Student: A phenylalanine flanked by acidic residues sits in a loop of this site, on a putative tellurite resistance protein B-like protein from Gammaproteobacteria.

The target sequence is: MLDKLKQFFDKHLNVDESSAEDVEHSLRIAAAVLMIEVMKMDFEIKDEEQDQILALLKQEFELTDDEAQSLYEVATDKSLFATDFHEFTRLLNDHYSIEQKIKLIRLLWKVALADGKVHAYEEHLIRRIADLLHLRHSEYIQAKLAEVHSMDD

The starting minibinder is: MKKEKKEKLIKIAIKYFKLAIPVAVEFYKSNSSSSSSSSELLEEIIPFLKPVLKLALKKAKKKLQ

Predicted starting complex, target first:
Amino acid sequence: MLDKLKQFFDKHLNVDESSAEDVEHSLRIAAAVLMIEVMKMDFEIKDEEQDQILALLKQEFELTDDEAQSLYEVATDKSLFATDFHEFTRLLNDHYSIEQKIKLIRLLWKVALADGKVHAYEEHLIRRIADLLHLRHSEYIQAKLAEVHSMDD
Amino acid sequence: MKKEKKEKLIKIAIKYFKLAIPVAVEFYKSNSSSSSSSSELLEEIIPFLKPVLKLALKKAKKKLQ
């Protein structure tokens, strides 16, 4: 149930903090939770592998011991990992403006271009997301070209 | 996939995903300055971060091939 995920974030995220470092740390915690979710849904993770992966996430996202313990508790709760790909795009359509959707597409291209090469499966995934967000073809192309041209630096 | 490859996959995926964090911070601040709880911010941020993470994982998987 989403209640345990919400309790985890309510305990560890500080919504009232305005400092960039506190927001960034809160986003790292959210990223660690999402990483576990996607890995459990898209990859088969054996019990012996889970402890190693959680330790790595603790290290790479610089989590405190308390945050890491809570992450272990979330990771063992199988009811939290029921959301599929289409559900999150529906949530984006309900809550995001077109400008925010375009920024998401630009960020996806920034990640896809991170090692200087874009594979067909990456472009296909980004185009599928843009289609599900109901972006016009011109909006998608502008977002793509903005990031492709910035690599010329 | 062997354990060693899964760990390497995760490290590479985290590297790619970390590129998104500064942009996500800026996006979060511009969208949620009036938000009243961590739960509301999660409902706004999870849909934004999840597709980025899935792309980062797919990109890392390809790099290991």

How does the binder meet that residue, F43?

Tutor: Through L9, on the first of the binder's two helices. Every structure here, like every gain, loss or lack of effect, is computed rather than measured. Edited positions always belong to the binder, and the residues they touch to the target.

Student: Binder A20 rests on L107, and I46 on L34. What happens with A to T at position 20 and I to E at position 46?

Tutor: The variant is predicted to bind far worse, so the starting design remains the current lead. It has no reliable placement on the target. Burying a charge against leucine is a plausible cause, though the threonine may contribute.

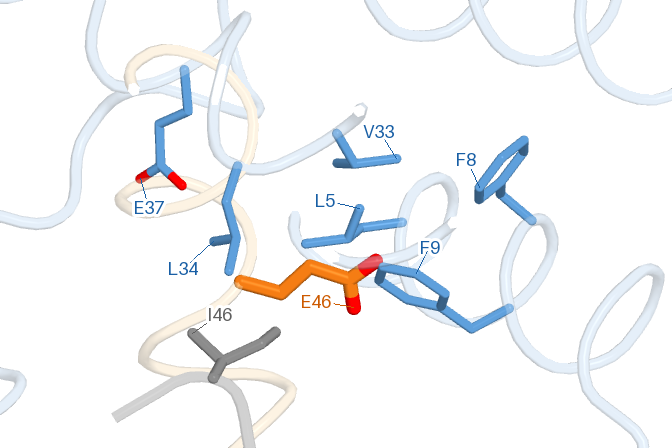
I to E at position 46, overlaid on the earlier pose near target F9, L34 and E37, with the old side chain gray, the new orange and target residues blue. Each close-up shows one of several predicted models, with close polar atoms joined by dashes; the text goes by what most predictions agree on, which may be fewer bonds.

Student: What about A to M at position 13 with E to A at position 44? Binder A13 grazes M35, and E44 hydrogen-bonds to Y96 through its backbone.

Tutor: The modelled interface improves, and both edits are kept. Methionine reaches target M35 and M39, probably filling hydrophobic space, while alanine preserves the backbone bond. Neither edit is tested alone.

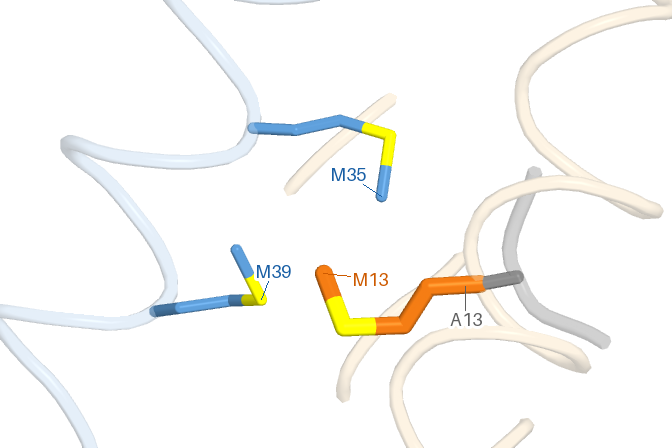
A to M at position 13, beside target M35 and M39.

Student: Binder E7 brushes Q52, and P47 lies against F88, L91 and L92. How about E to D at position 7 with P to S at position 47?

Tutor: The pair is predicted to be tolerated, without displacing the current lead. Aspartate still brushes Q52, and serine retains only L92. The contacts don't explain why the lost packing costs so little.

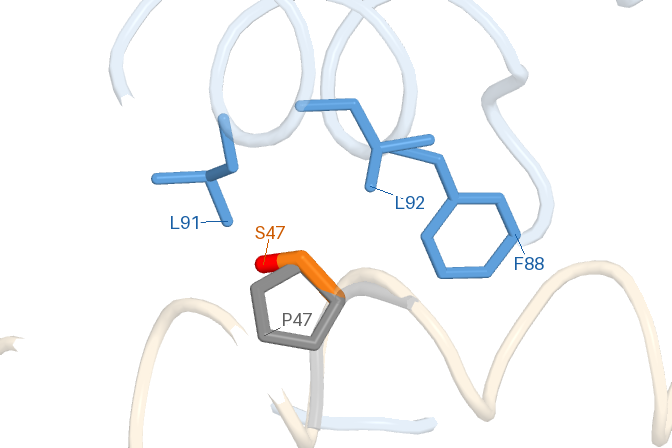
P to S at position 47, with target F88, L91 and L92.

Student: And K to Y at position 50 with K to W at position 58? These second-helix lysines touch F88 and Y121, respectively.

Tutor: The modelled interaction gets stronger, making this the current lead. Tyrosine meets target V38, F85 and F88, while tryptophan spans H119, Y121 and E122. The broad rings likely bury more surface, though either could supply the gain.

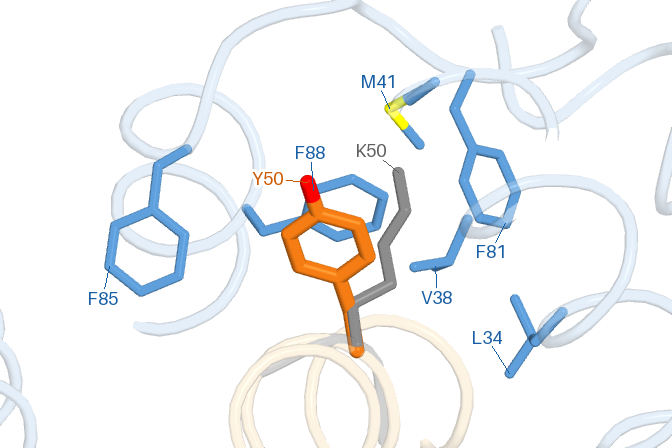
K to Y at position 50, among target V38, F85 and F88.

Student: Binder K3 contacts E49 and hydrogen-bonds to Q52. What does K to M at position 3 do?

Tutor: Predicted binding is about the same, and the edit is left behind. Methionine touches target E49, Q52 and I53, perhaps trading the hydrogen bond for packing of similar worth.

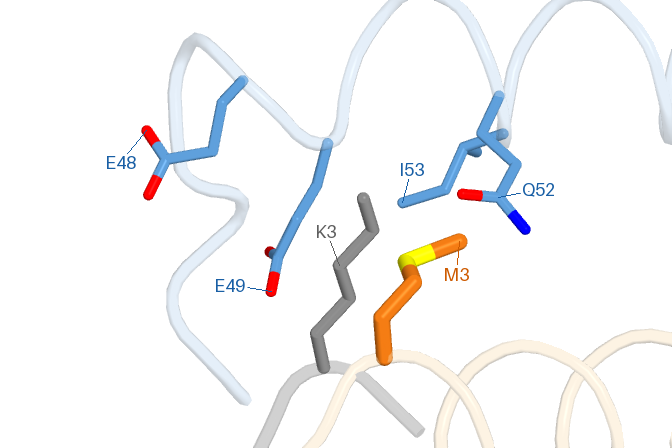
K to M at position 3, near target E49, Q52 and I53.

Student: Take V to L at position 23 and N to S at position 31. The valine sits on L107, and the asparagine just reaches Q100.

Tutor: Together they are predicted to be damaging, and are dropped. Leucine adds target K110 and serine still skims Q100, while binder L53 loses V38. These shifts offer no clear explanation.

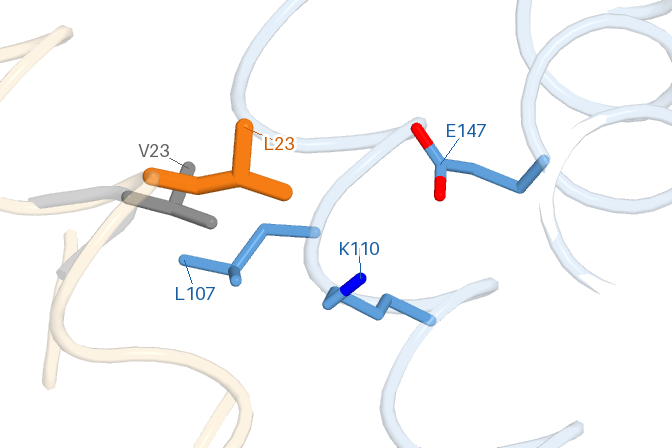
V to L at position 23, beside target L107 and K110.

Student: Binder L53 lies against L34, M35 and V38. What follows from L to A at position 53?

Tutor: This variant is predicted to bind better and becomes the current lead. Alanine keeps only V38, but binder F17 gains L34 and binder K54 gains V38. A smaller side chain may let its neighbours settle against that target helix.

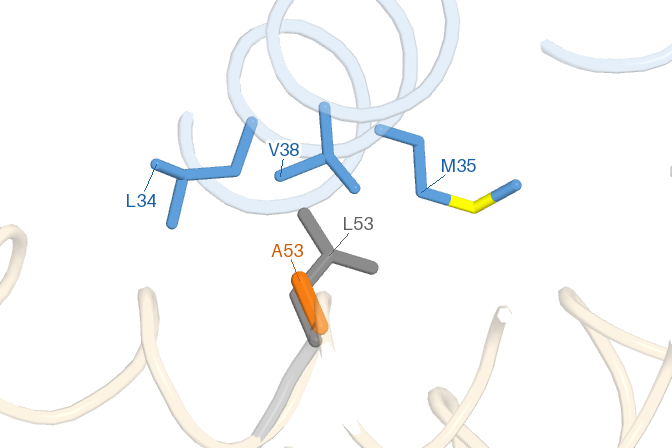
L to A at position 53, facing target L34, M35 and V38.

Student: What of I to E at position 21 with K to A at position 62? The isoleucine touches R28, and the lysine H119.

Tutor: The modelled interface deteriorates sharply, so neither stays. Glutamate forms a salt bridge with target R28 and alanine retains H119, but binder K18 loses its bridge to E60. A new charge pair may not repay stripping water from glutamate, although the alanine could share the blame.

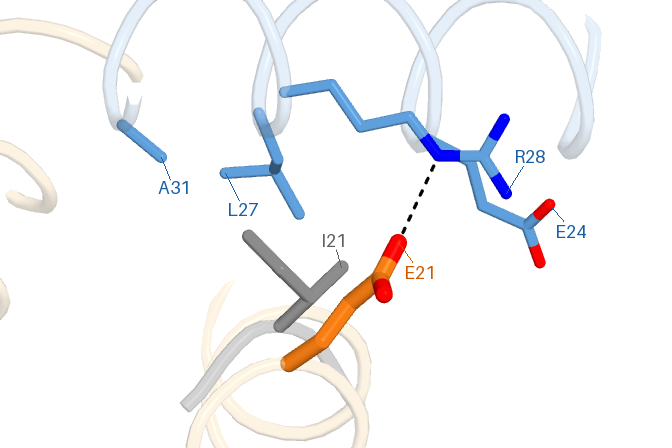
I to E at position 21, near target E24, L27 and R28.

Student: Binder S36, in the loop, has no lasting contact, while K61 forms a salt bridge with D42. How do S to R at position 36 and K to I at position 61 fare?

Tutor: The modelled interaction gets weaker, and the current lead stands. Arginine finds no steady partner either, and isoleucine only grazes target F43. Losing the bridge is a likely cost.

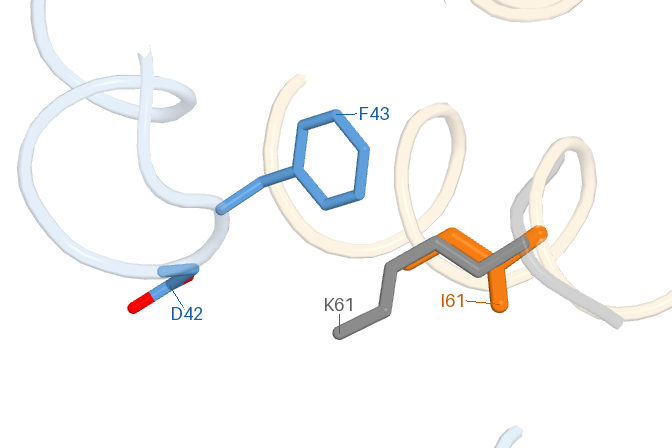
K to I at position 61, beside target D42 and F43.

Student: Consider Y to F at position 28 with K to E at position 59. Binder Y28 touches V23, while K59 pairs with D115 and E122 and hydrogen-bonds to the backbone of A112 and K117.

Tutor: That variant is predicted to bind worse and is set aside. Phenylalanine shifts to target L27. Glutamate gives up lysine's polar network and brings a negative charge near E122, which probably repels it.

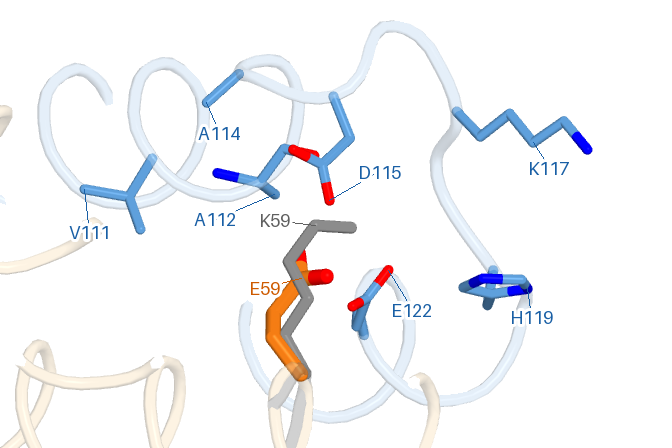
K to E at position 59, with target A112, D115, K117 and E122.

Student: And A to L at position 53 with K to I at position 59? The alanine touches V38, and the lysine holds that same network.

Tutor: This combination is predicted to be damaging, so it is discarded. Leucine regains target L34 and M35, while isoleucine merely rests on E122. Both replacements at position 59 remove the salt bridges, suggesting they matter, but undoing the favorable alanine could also explain this loss.

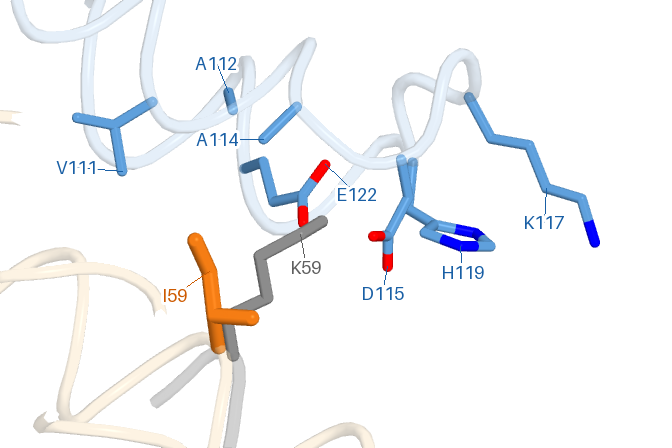
K to I at position 59, with target A112, D115 and E122.

Student: Binder F27 contacts Y96 and Q100. Binder Y50 meets L34, V38, M41 and F88, and hydrogen-bonds to the T83 backbone. What about F to D at position 27 and Y to R at position 50?

Tutor: The modelled interface deteriorates, leaving the current lead in place. Aspartate bridges to target K103 and arginine to E37, yet arginine loses V38, M41 and F88. The aromatic packing may be worth more than those salt bridges.

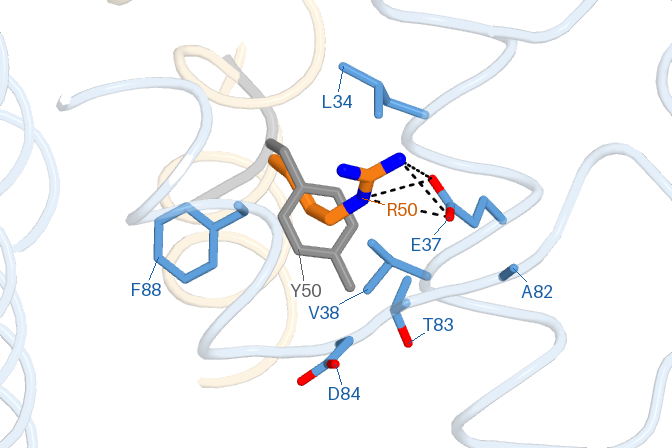
Y to R at position 50, near target L34, E37, T83 and F88.

Student: How does L to M at position 42 turn out? The leucine touches L5, K6 and F9.

Tutor: It is predicted to be tolerated, with no real gain, so leucine stays. Methionine contacts target F9 and L13, apparently exchanging one greasy fit for another.

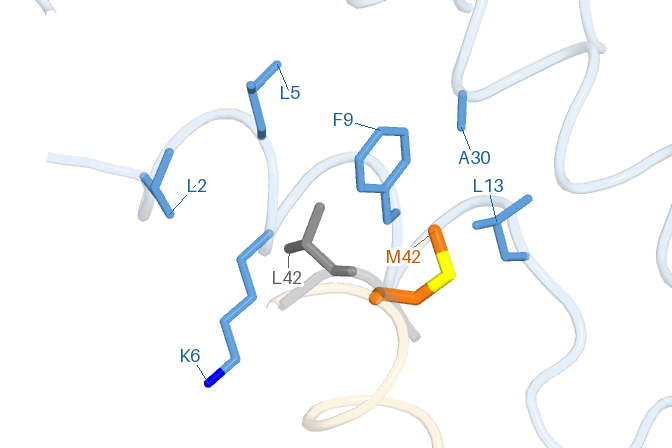
L to M at position 42, among target L5, K6, F9 and L13.

Student: Binder L49 leans on L34. What happens with L to K at position 49?

Tutor: The modelled interaction gets weaker, and leucine is retained. Lysine keeps target L34, bridges to E37 and hydrogen-bonds to T83. Holding a charge beside this hydrophobic surface presumably costs more than those bonds return.

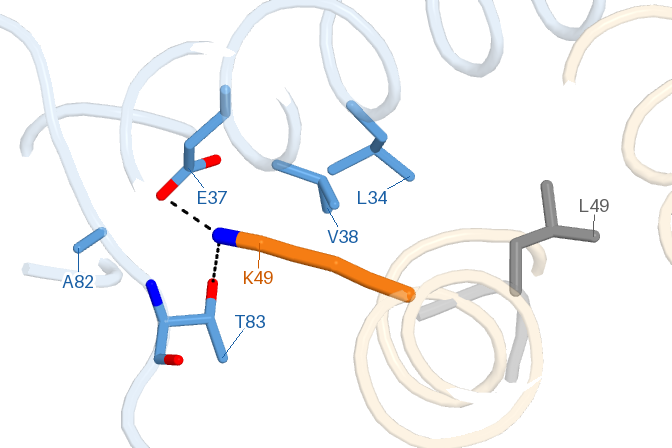
L to K at position 49, beside target L34, E37 and T83.

Student: What about F to V at position 27 with S to E at position 30? The phenylalanine touches Y96 and Q100, and the serine scarcely reaches K103.

Tutor: The pair is predicted to be advantageous and joins the current lead. Valine keeps target Y96, while glutamate hydrogen-bonds to Q100 and bridges to K103. Binder E26 also pairs with K103. Acids plausibly suit this polar patch, though valine's share is unknown.

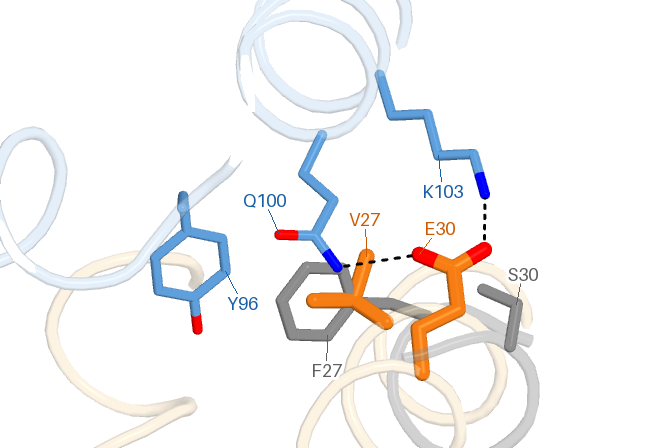
F to V at position 27 and S to E at position 30, with target Y96, Q100 and K103.

Student: Binder K6 touches F43, bridges to E49 and hydrogen-bonds to the E44 backbone, while binder P51 contacts L104. How about K to R at position 6 and P to Q at position 51?

Tutor: This variant is predicted to bind worse, so neither edit is adopted. Arginine keeps target F43 and E49 but loses the backbone bond, and glutamine lies against F85 and F88. Either the missing bond or an amide among nonpolar rings could be responsible.

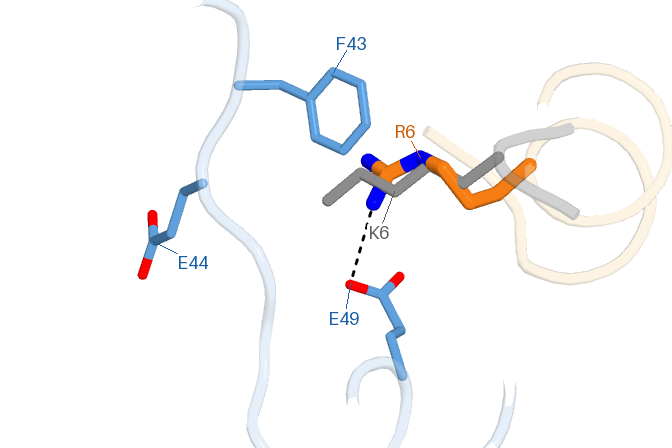
K to R at position 6, near target F43, E44 and E49.

Student: Which design comes out best overall?

Tutor: The one carrying M13, V27, E30, A44, Y50, A53 and W58. It has a confidently modelled interface and is predicted to bind far better than the start.

Its sequence is: MKKEKKEKLIKIMIKYFKLAIPVAVEVYKENSSSSSSSSELLEAIIPFLYPVAKLALWKAKKKLQ

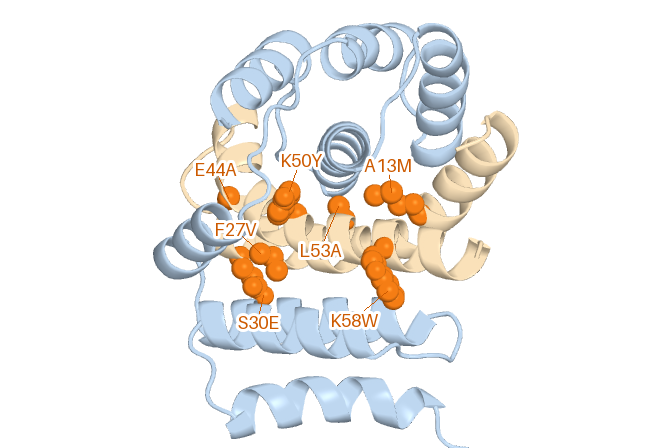
The final complex, with the target pale blue, the binder pale orange and side chains that differ from the start as orange spheres.

Student: So what does this target want from a binder?

Tutor: The predictions favor a fitted hydrophobic core: binder I10, M13, I14 and F17 against the target surface around M35, M39 and L56, aromatics at positions 50 and 58, and a small residue at 53. Around it, they favor binder lysines at 6, 18, 59 and 61 facing target acids, and glutamate at 30 facing target K103. Much of this rests on paired edits or contacts alone, with alanine at 53 the only isolated gain. Positions 3, 7, 42 and 47 allow some variation.

The predictions disfavor removing the lysines at 59 and 61, or introducing charges at 21, 46, 49 and 50, even where a new salt bridge forms.